# Designing a minibinder for a Lactococcus alpha/beta hydrolase

The target is an alpha/beta hydrolase from Lactococcus, or possibly one domain of it. Its site combines a strand with neighbouring helices and loops, and the binder is a 78-residue miniprotein. All structures and binding effects here are computed predictions, not laboratory measurements.

Target sequence: MKKAHQLYSFNSYNALGHSNGGLVWTIYLEKMTQKSTSQMKNLITLGTPYNYLDSNANPYPNSSSLTETDMLRRMINKKGKIPHSLRMISIAGNYKNNGDGVVPLTSALSSSKIYNNVSSYNEKIFDGINTQHNQLTENEEIIEYVVHQLY

Starting binder: MSFAERLREKLREVREEAEDAPYGYGGPIYISEDGEITAMAVYLPADEDDVDAEDARERLEEAADDLEEIVEEVLEEQ

Structure prediction before any mutation:
């Protein structure tokens, strides 16, 4: 009876999303059944625009003044669907205090409003010379950090 | 080739495909327990005025549906 179930429980996976790829994974987690979503061990995002790119809603340190986009608001409303067993790591670039040059830092870290009841939630900000949006996927320090979190 | 090198190479492939796309690009990446890396291309409007926020959201939801097919297939095979 339980051999197939036991074998299945060893088949976890990890998810990585650069930019909009992280949005796809978040929508996935909030839309699909726990059968599929609870097998996700780690979600790691790289510069994911959780509050999109709206310059009129530029994020501020005190998020009570941040204008939430419709997409972020919907994700917050559905956050209860996210498996509590998930480990979440939100990676953001912050080159010269200007986010990653495409995604504002507070947009990328609006993941904290979504992933507030998971097994672990961590933010990692990289602010060195190679931390602009399209460098996040090539920066050796960032990639080694990602690999270390998965293994 | 190390896992880190394979991951960087896959991420580069996704980005290079985006440079040829008429829309913005982002690819979710699935990493199996055995370390196999699968990427799915997602095409979204660039920072142009051509597509409103509702259309962008709908495209992301369609991509999530397609992603579930990949996840289900891999879980059934493992």

Mutations always refer to the binder. Each design is made from, and compared with, the template: the best design so far.

## Helix 2 and strand 1

What does A56I+R57Y do in helix 2? Binder A56 has no lasting contact, while R57 lies against target R74, another positive charge.

Result: The pair is predicted to strengthen binding and becomes the template. Y57 rests against target I27, M71 and R74 and hydrogen-bonds to K78, while I56 stays free. Replacing repulsion with aromatic packing probably helps, though neither mutation is tested alone.

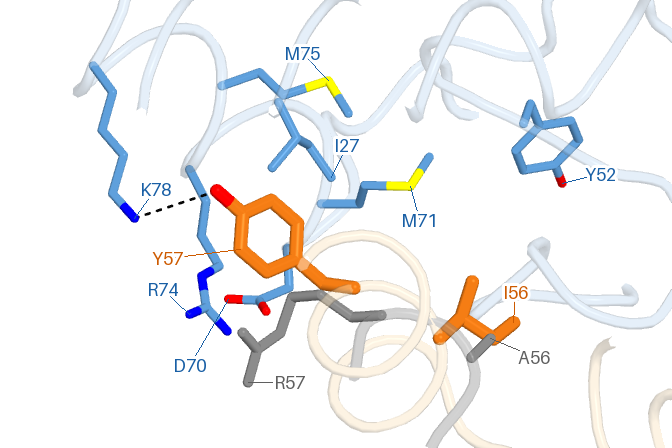
A56I+R57Y near target I27, M71, R74 and K78, with old side chains gray, new ones orange and target residues blue. These views use one predicted model apiece and draw its polar contacts as dashes; only those that persist from model to model count as bonds in the text.

How does I29P+E33D fare? In strand 1, binder I29 packs against target L16 and makes backbone hydrogen bonds to L16 and W25. Loop residue E33 grazes target N11 and S12.

Result: The design is expected to be a far weaker binder. The pose changes and both positions lose contact. Proline lacks a backbone NH, so disrupted strand pairing is a likely cause.

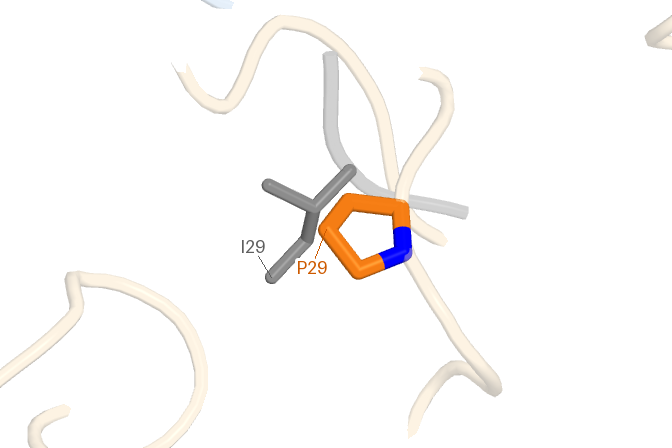
I29P, with the old binder laid onto the new pose and no target residue close enough to draw.

What about I31T+A64T? Binder I31 pairs its backbone with target N14, and A64 in helix 2 nestles against target I27 and Y28.

Result: The modelled interaction gets weaker, so the template stays. T64 adds contact with target V24 and a hydrogen bond to K31, but T31 loses its strand pairing, which may outweigh those gains.

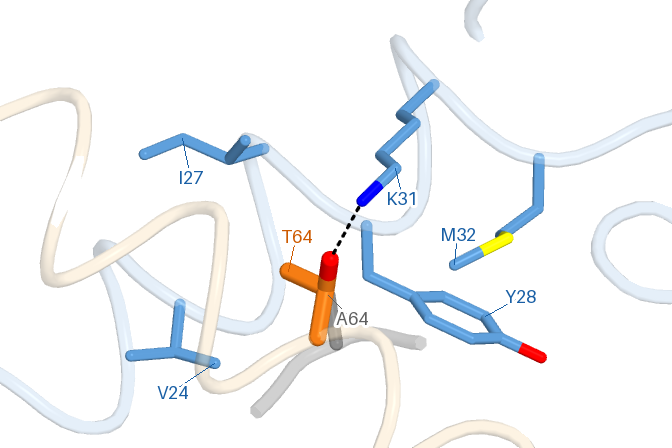
A64T beside target V24, I27, Y28 and K31.

Do the charge reversals E19R+E72K matter? Binder E19 in helix 1 has no stable contact, and E72 in helix 2 only brushes target S36.

Result: Predicted binding is about the same, and the template stays. Neither new side chain finds a firm partner.

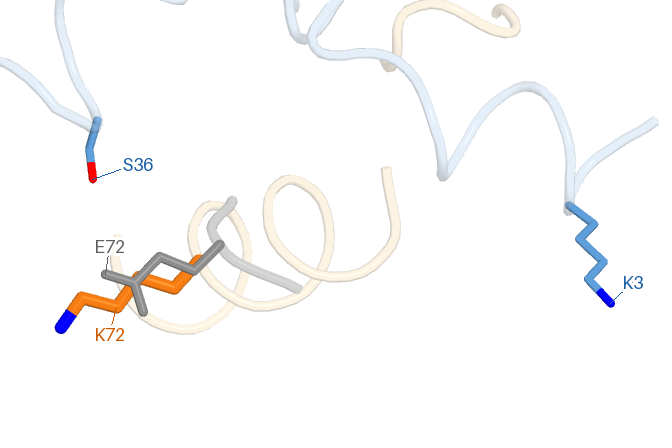
E72K near target K3 and S36.

What happens with P28A? This strand 1 proline lies against target G21, V24 and W25.

Result: The design outperforms the template in silico and replaces it. A28 keeps only target W25, but binder G27 now pairs with target H18, and binder Y25 hydrogen-bonds to target S19 and N134. Removing proline probably lets the strand pair over a longer stretch.

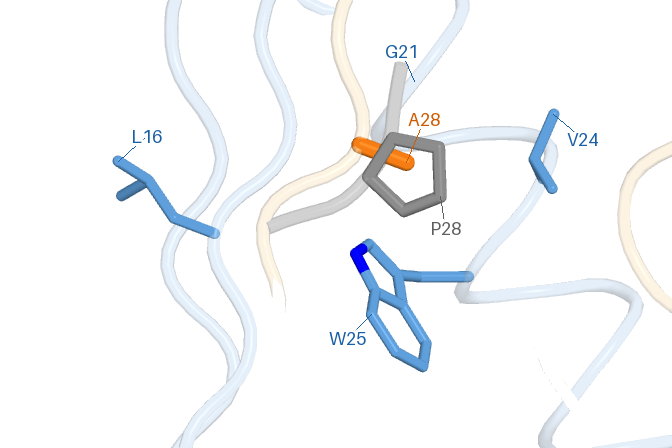
P28A among target L16, G21, V24 and W25.

## Helix 1, the strand and the loops

How does L11K behave? Binder L11 in helix 1 sits against target L16 and T137.

Result: It is predicted to bind far more weakly and is dropped. K11 keeps target T137 but loses L16, and neighbouring helix 1 contacts disappear. A charge probably suits this hydrophobic spot poorly.

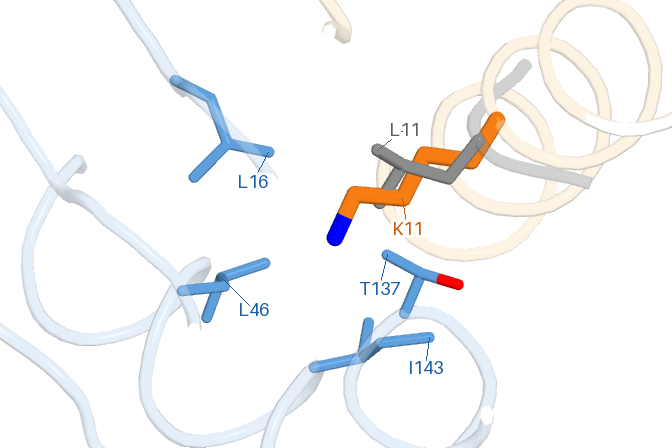
L11K near target L16, L46, T137 and I143.

What follows from Y25H in strand 1? Binder Y25 hydrogen-bonds to target S19 and N20 through its backbone, and to N134 through its side chain.

Result: The modelled interaction holds level, and Y25 stays. Histidine keeps the backbone bonds, suggesting that the lost link to target N134 is dispensable.

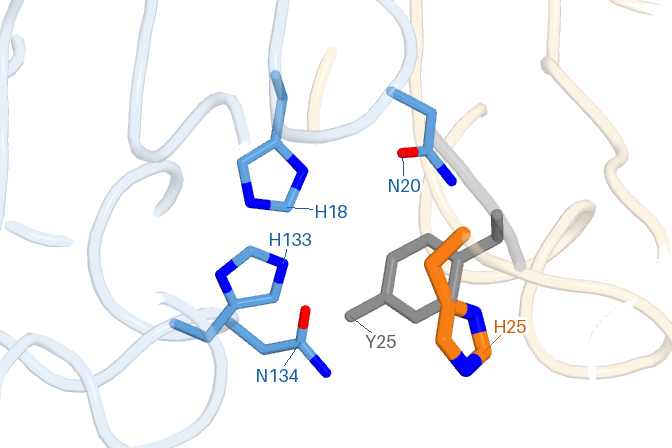
Y25H near target H18, N20 and N134.

What does A46F+V51L do in the loop before helix 2? Binder A46 skims target Y60, while V51 leans on it and makes a backbone hydrogen bond to target S63.

Result: Predicted binding hardly moves, so neither is kept. Both larger side chains touch the target only lightly.

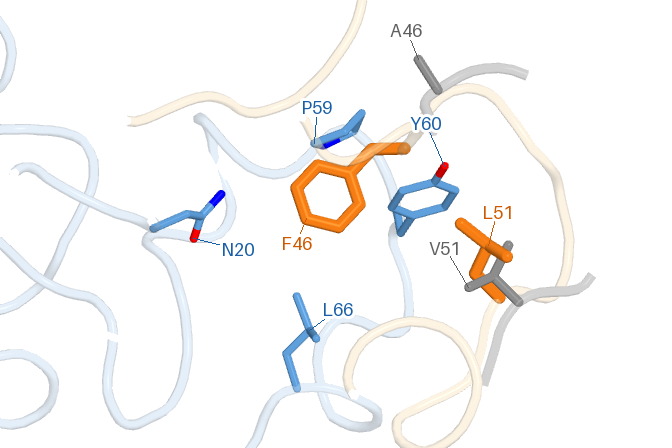
A46F+V51L around target N20, P59 and Y60.

How does R12D+A63V compare? Binder R12 in helix 1 forms a salt bridge with target E138, and A63 in helix 2 touches target V24.

Result: The design ties with the template in silico and is set aside. V63 still meets target V24, while D12 puts a like charge near E138. The original salt bridge appears nonessential.

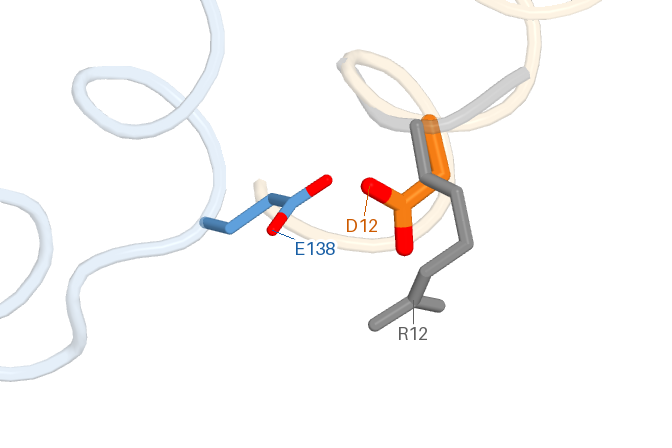
R12D beside target E138.

Does D52E make a difference? This binder loop residue brushes target S63, S65 and L66.

Result: No real change in binding is predicted, and D52 stays. Glutamate loses those faint contacts, which probably contribute little.

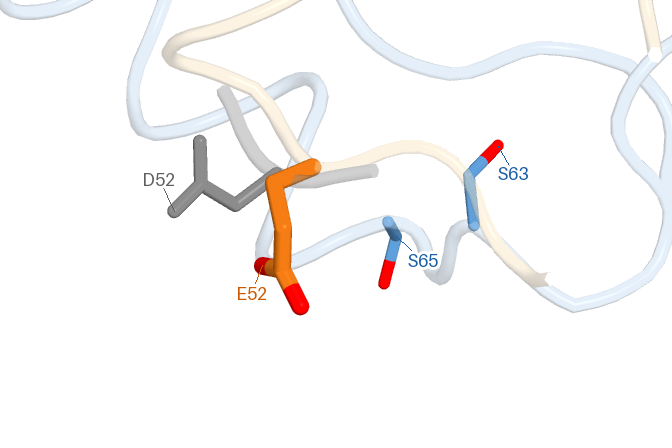
D52E near target S63 and S65.

## Along the two helices

What comes of A64L+Q78G? Binder A64 fits against target I27 and Y28, and the terminal Q78 touches target N11.

Result: The design underperforms in silico and is discarded. L64 also reaches target V24 and M32, but binder D65 loses its salt bridge to target K31, and G78 hardly meets N11. As with threonine, a larger residue at 64 may crowd the helices, although both designs carry a second mutation.

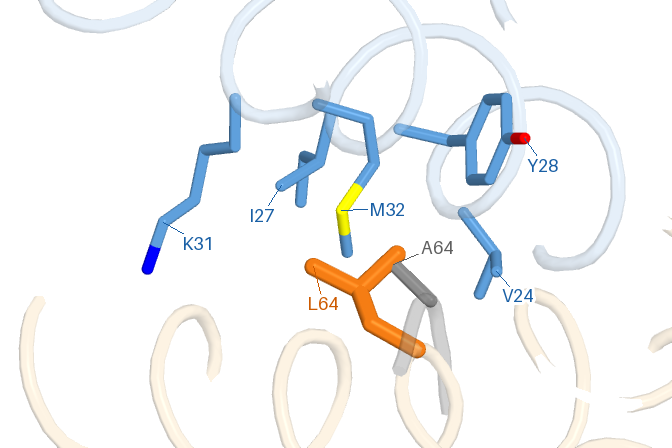
A64L among target V24, I27, Y28, K31 and M32.

What about F3Y? Binder F3 in helix 1 rests on target V147, L150 and Y151.

Result: Predicted binding is comparable, and F3 stays. Tyrosine loses target L150 but keeps V147 and Y151, so either ring seems to serve.

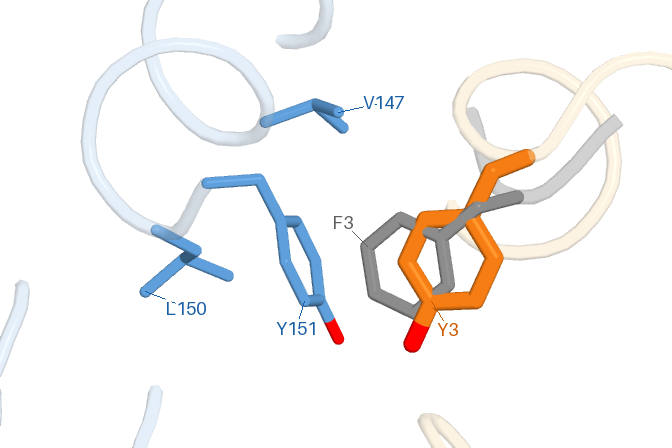
F3Y against target V147, L150 and Y151.

How does R15Y+I29R fare? Binder R15 in helix 1 touches target N134, hydrogen-bonds to T137 and forms a salt bridge with E138. Binder I29 pairs with target L16 and hydrogen-bonds to W25.

Result: The modelled interaction gets much weaker, and the template stays. The pose shifts, Y15 only grazes target N134, R29 loses contact, and binder Y25 loses its hydrogen bonds. Both replacements of I29 thus accompany large losses, suggesting an anchor, though R15Y may share responsibility here.

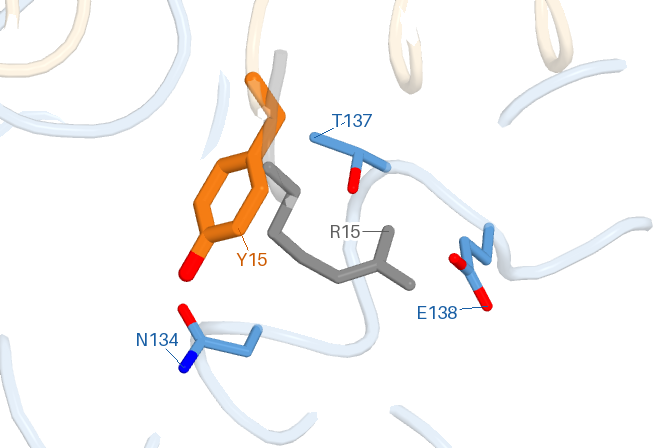
R15Y near target N134, T137 and E138.

What does A63H+L75Q bring to helix 2? Binder A63 touches target V24, and L75 touches target N11.

Result: The design is predicted to bind more tightly and becomes the template. H63 keeps target V24, while Q75 adds a hydrogen bond to the backbone of N11. An amide plausibly suits that polar edge better than leucine, but the two contributions cannot be separated.

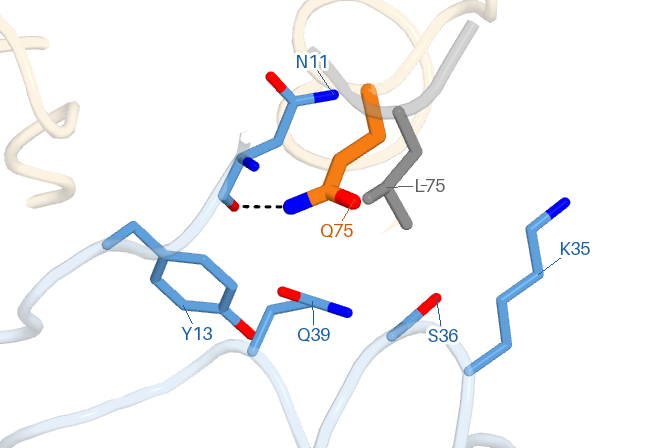
L75Q near target N11, Y13, S36 and Q39.

## The rim of the interface

What happens with E33Y? In this template, binder loop residue E33 pairs its backbone with target S12.

Result: Binding is predicted to stay similar, and E33 remains. Tyrosine keeps the pairing and adds contact with target F10, without evident benefit.

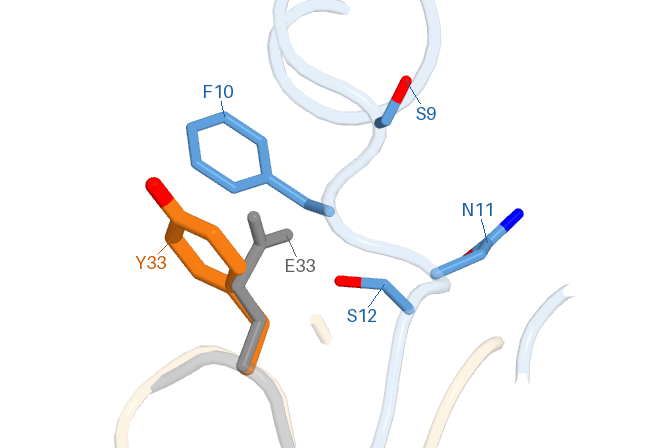
E33Y beside target F10, N11 and S12.

Does E54D+D55E matter in helix 2? Binder E54 forms a salt bridge with target R74, while D55 has no regular partner.

Result: The design matches the template in silico and is not adopted. D54 preserves the bridge and E55 stays free, so charge may matter more than length.

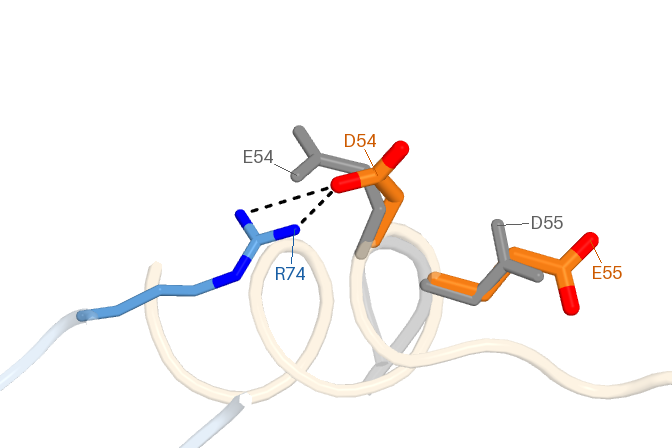
E54D+D55E near target R74.

How about A53D+E76A? Binder A53 in helix 2 touches target T67 and D70, and E76 in the tail makes no lasting contact.

Result: The modelled interaction is essentially unchanged, so the template stays. D53 hydrogen-bonds to target S63, S64 and S65, but repulsion from D70 may offset this. A76 remains free.

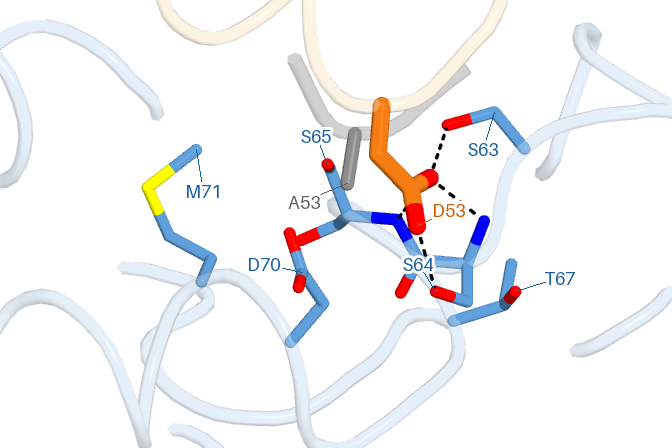
A53D near target S63, S64, S65 and D70.

What does Y43S+E54D do? Binder Y43 in strand 2 does not engage the target, while E54 pairs with target R74.

Result: Similar binding is expected, and neither mutation is kept. S43 has no partner either, and aspartate again maintains the salt bridge.

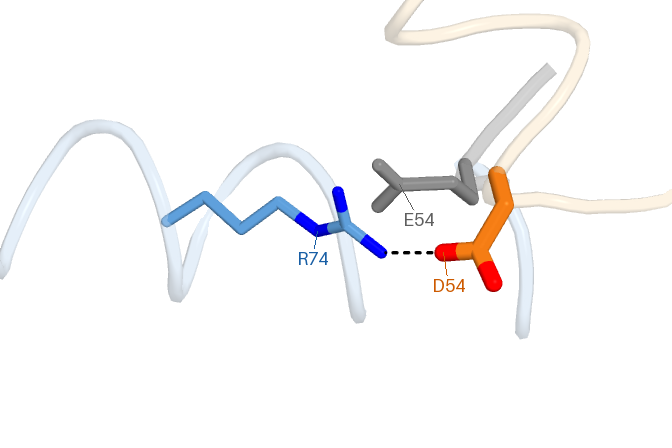
E54D beside target R74.

What about Y43S+A46D? Neither binder Y43 nor loop residue A46 holds a contact in this template.

Result: The design performs on a par in silico, so the template stays. S43 remains free, and D46 only skims target Y60.

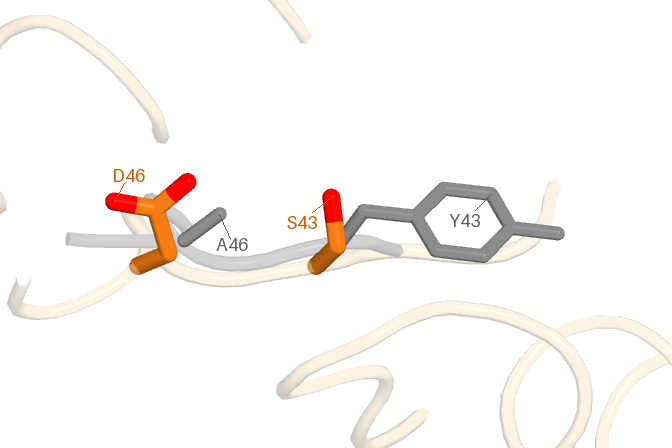
A46D+Y43S, with no target residue close enough to draw.

## The whole interface

The best design carries P28A+A56I+R57Y+A63H+L75Q. It is predicted to bind far more tightly than the starting binder, with a confidently modelled interface.

Final binder: MSFAERLREKLREVREEAEDAPYGYGGAIYISEDGEITAMAVYLPADEDDVDAEDIYERLEEHADDLEEIVEEVQEEQ

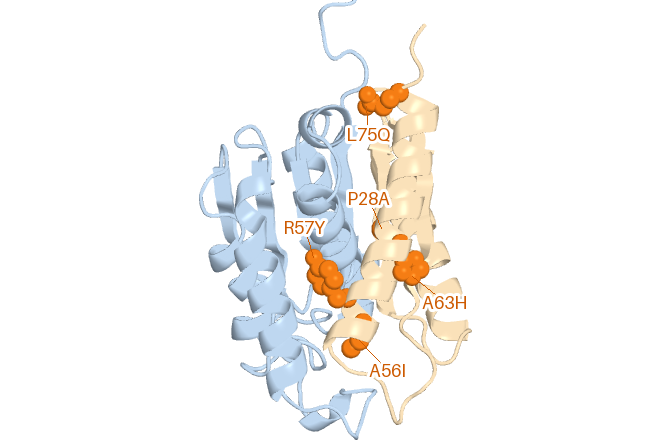
The final complex, with the target pale blue, the binder pale orange and the changed side chains as orange spheres.

What does this target want from a binder? The predictions favor a strand whose backbone pairs with target S12, N14, L16, H18 and N20, with alanine at binder position 28 and isoleucines retained at 29 and 31. In helix 1, they favor hydrophobic L11 against target L16, an aromatic ring at position 3, and keeping R15 near target E138.

In helix 2, the favored design sets binder L60, L67 and a small A64 against the patch formed by target V24, I27 and Y28. It places tyrosine at 57 beside target R74, an acid at 54, and glutamine at 75 beside target N11.

The predictions argue against proline in the pairing strand and lysine at binder position 11, and more tentatively against replacing I29, enlarging A64 or putting a positive charge at 57. Extra contacts at the rim do not by themselves improve predicted binding.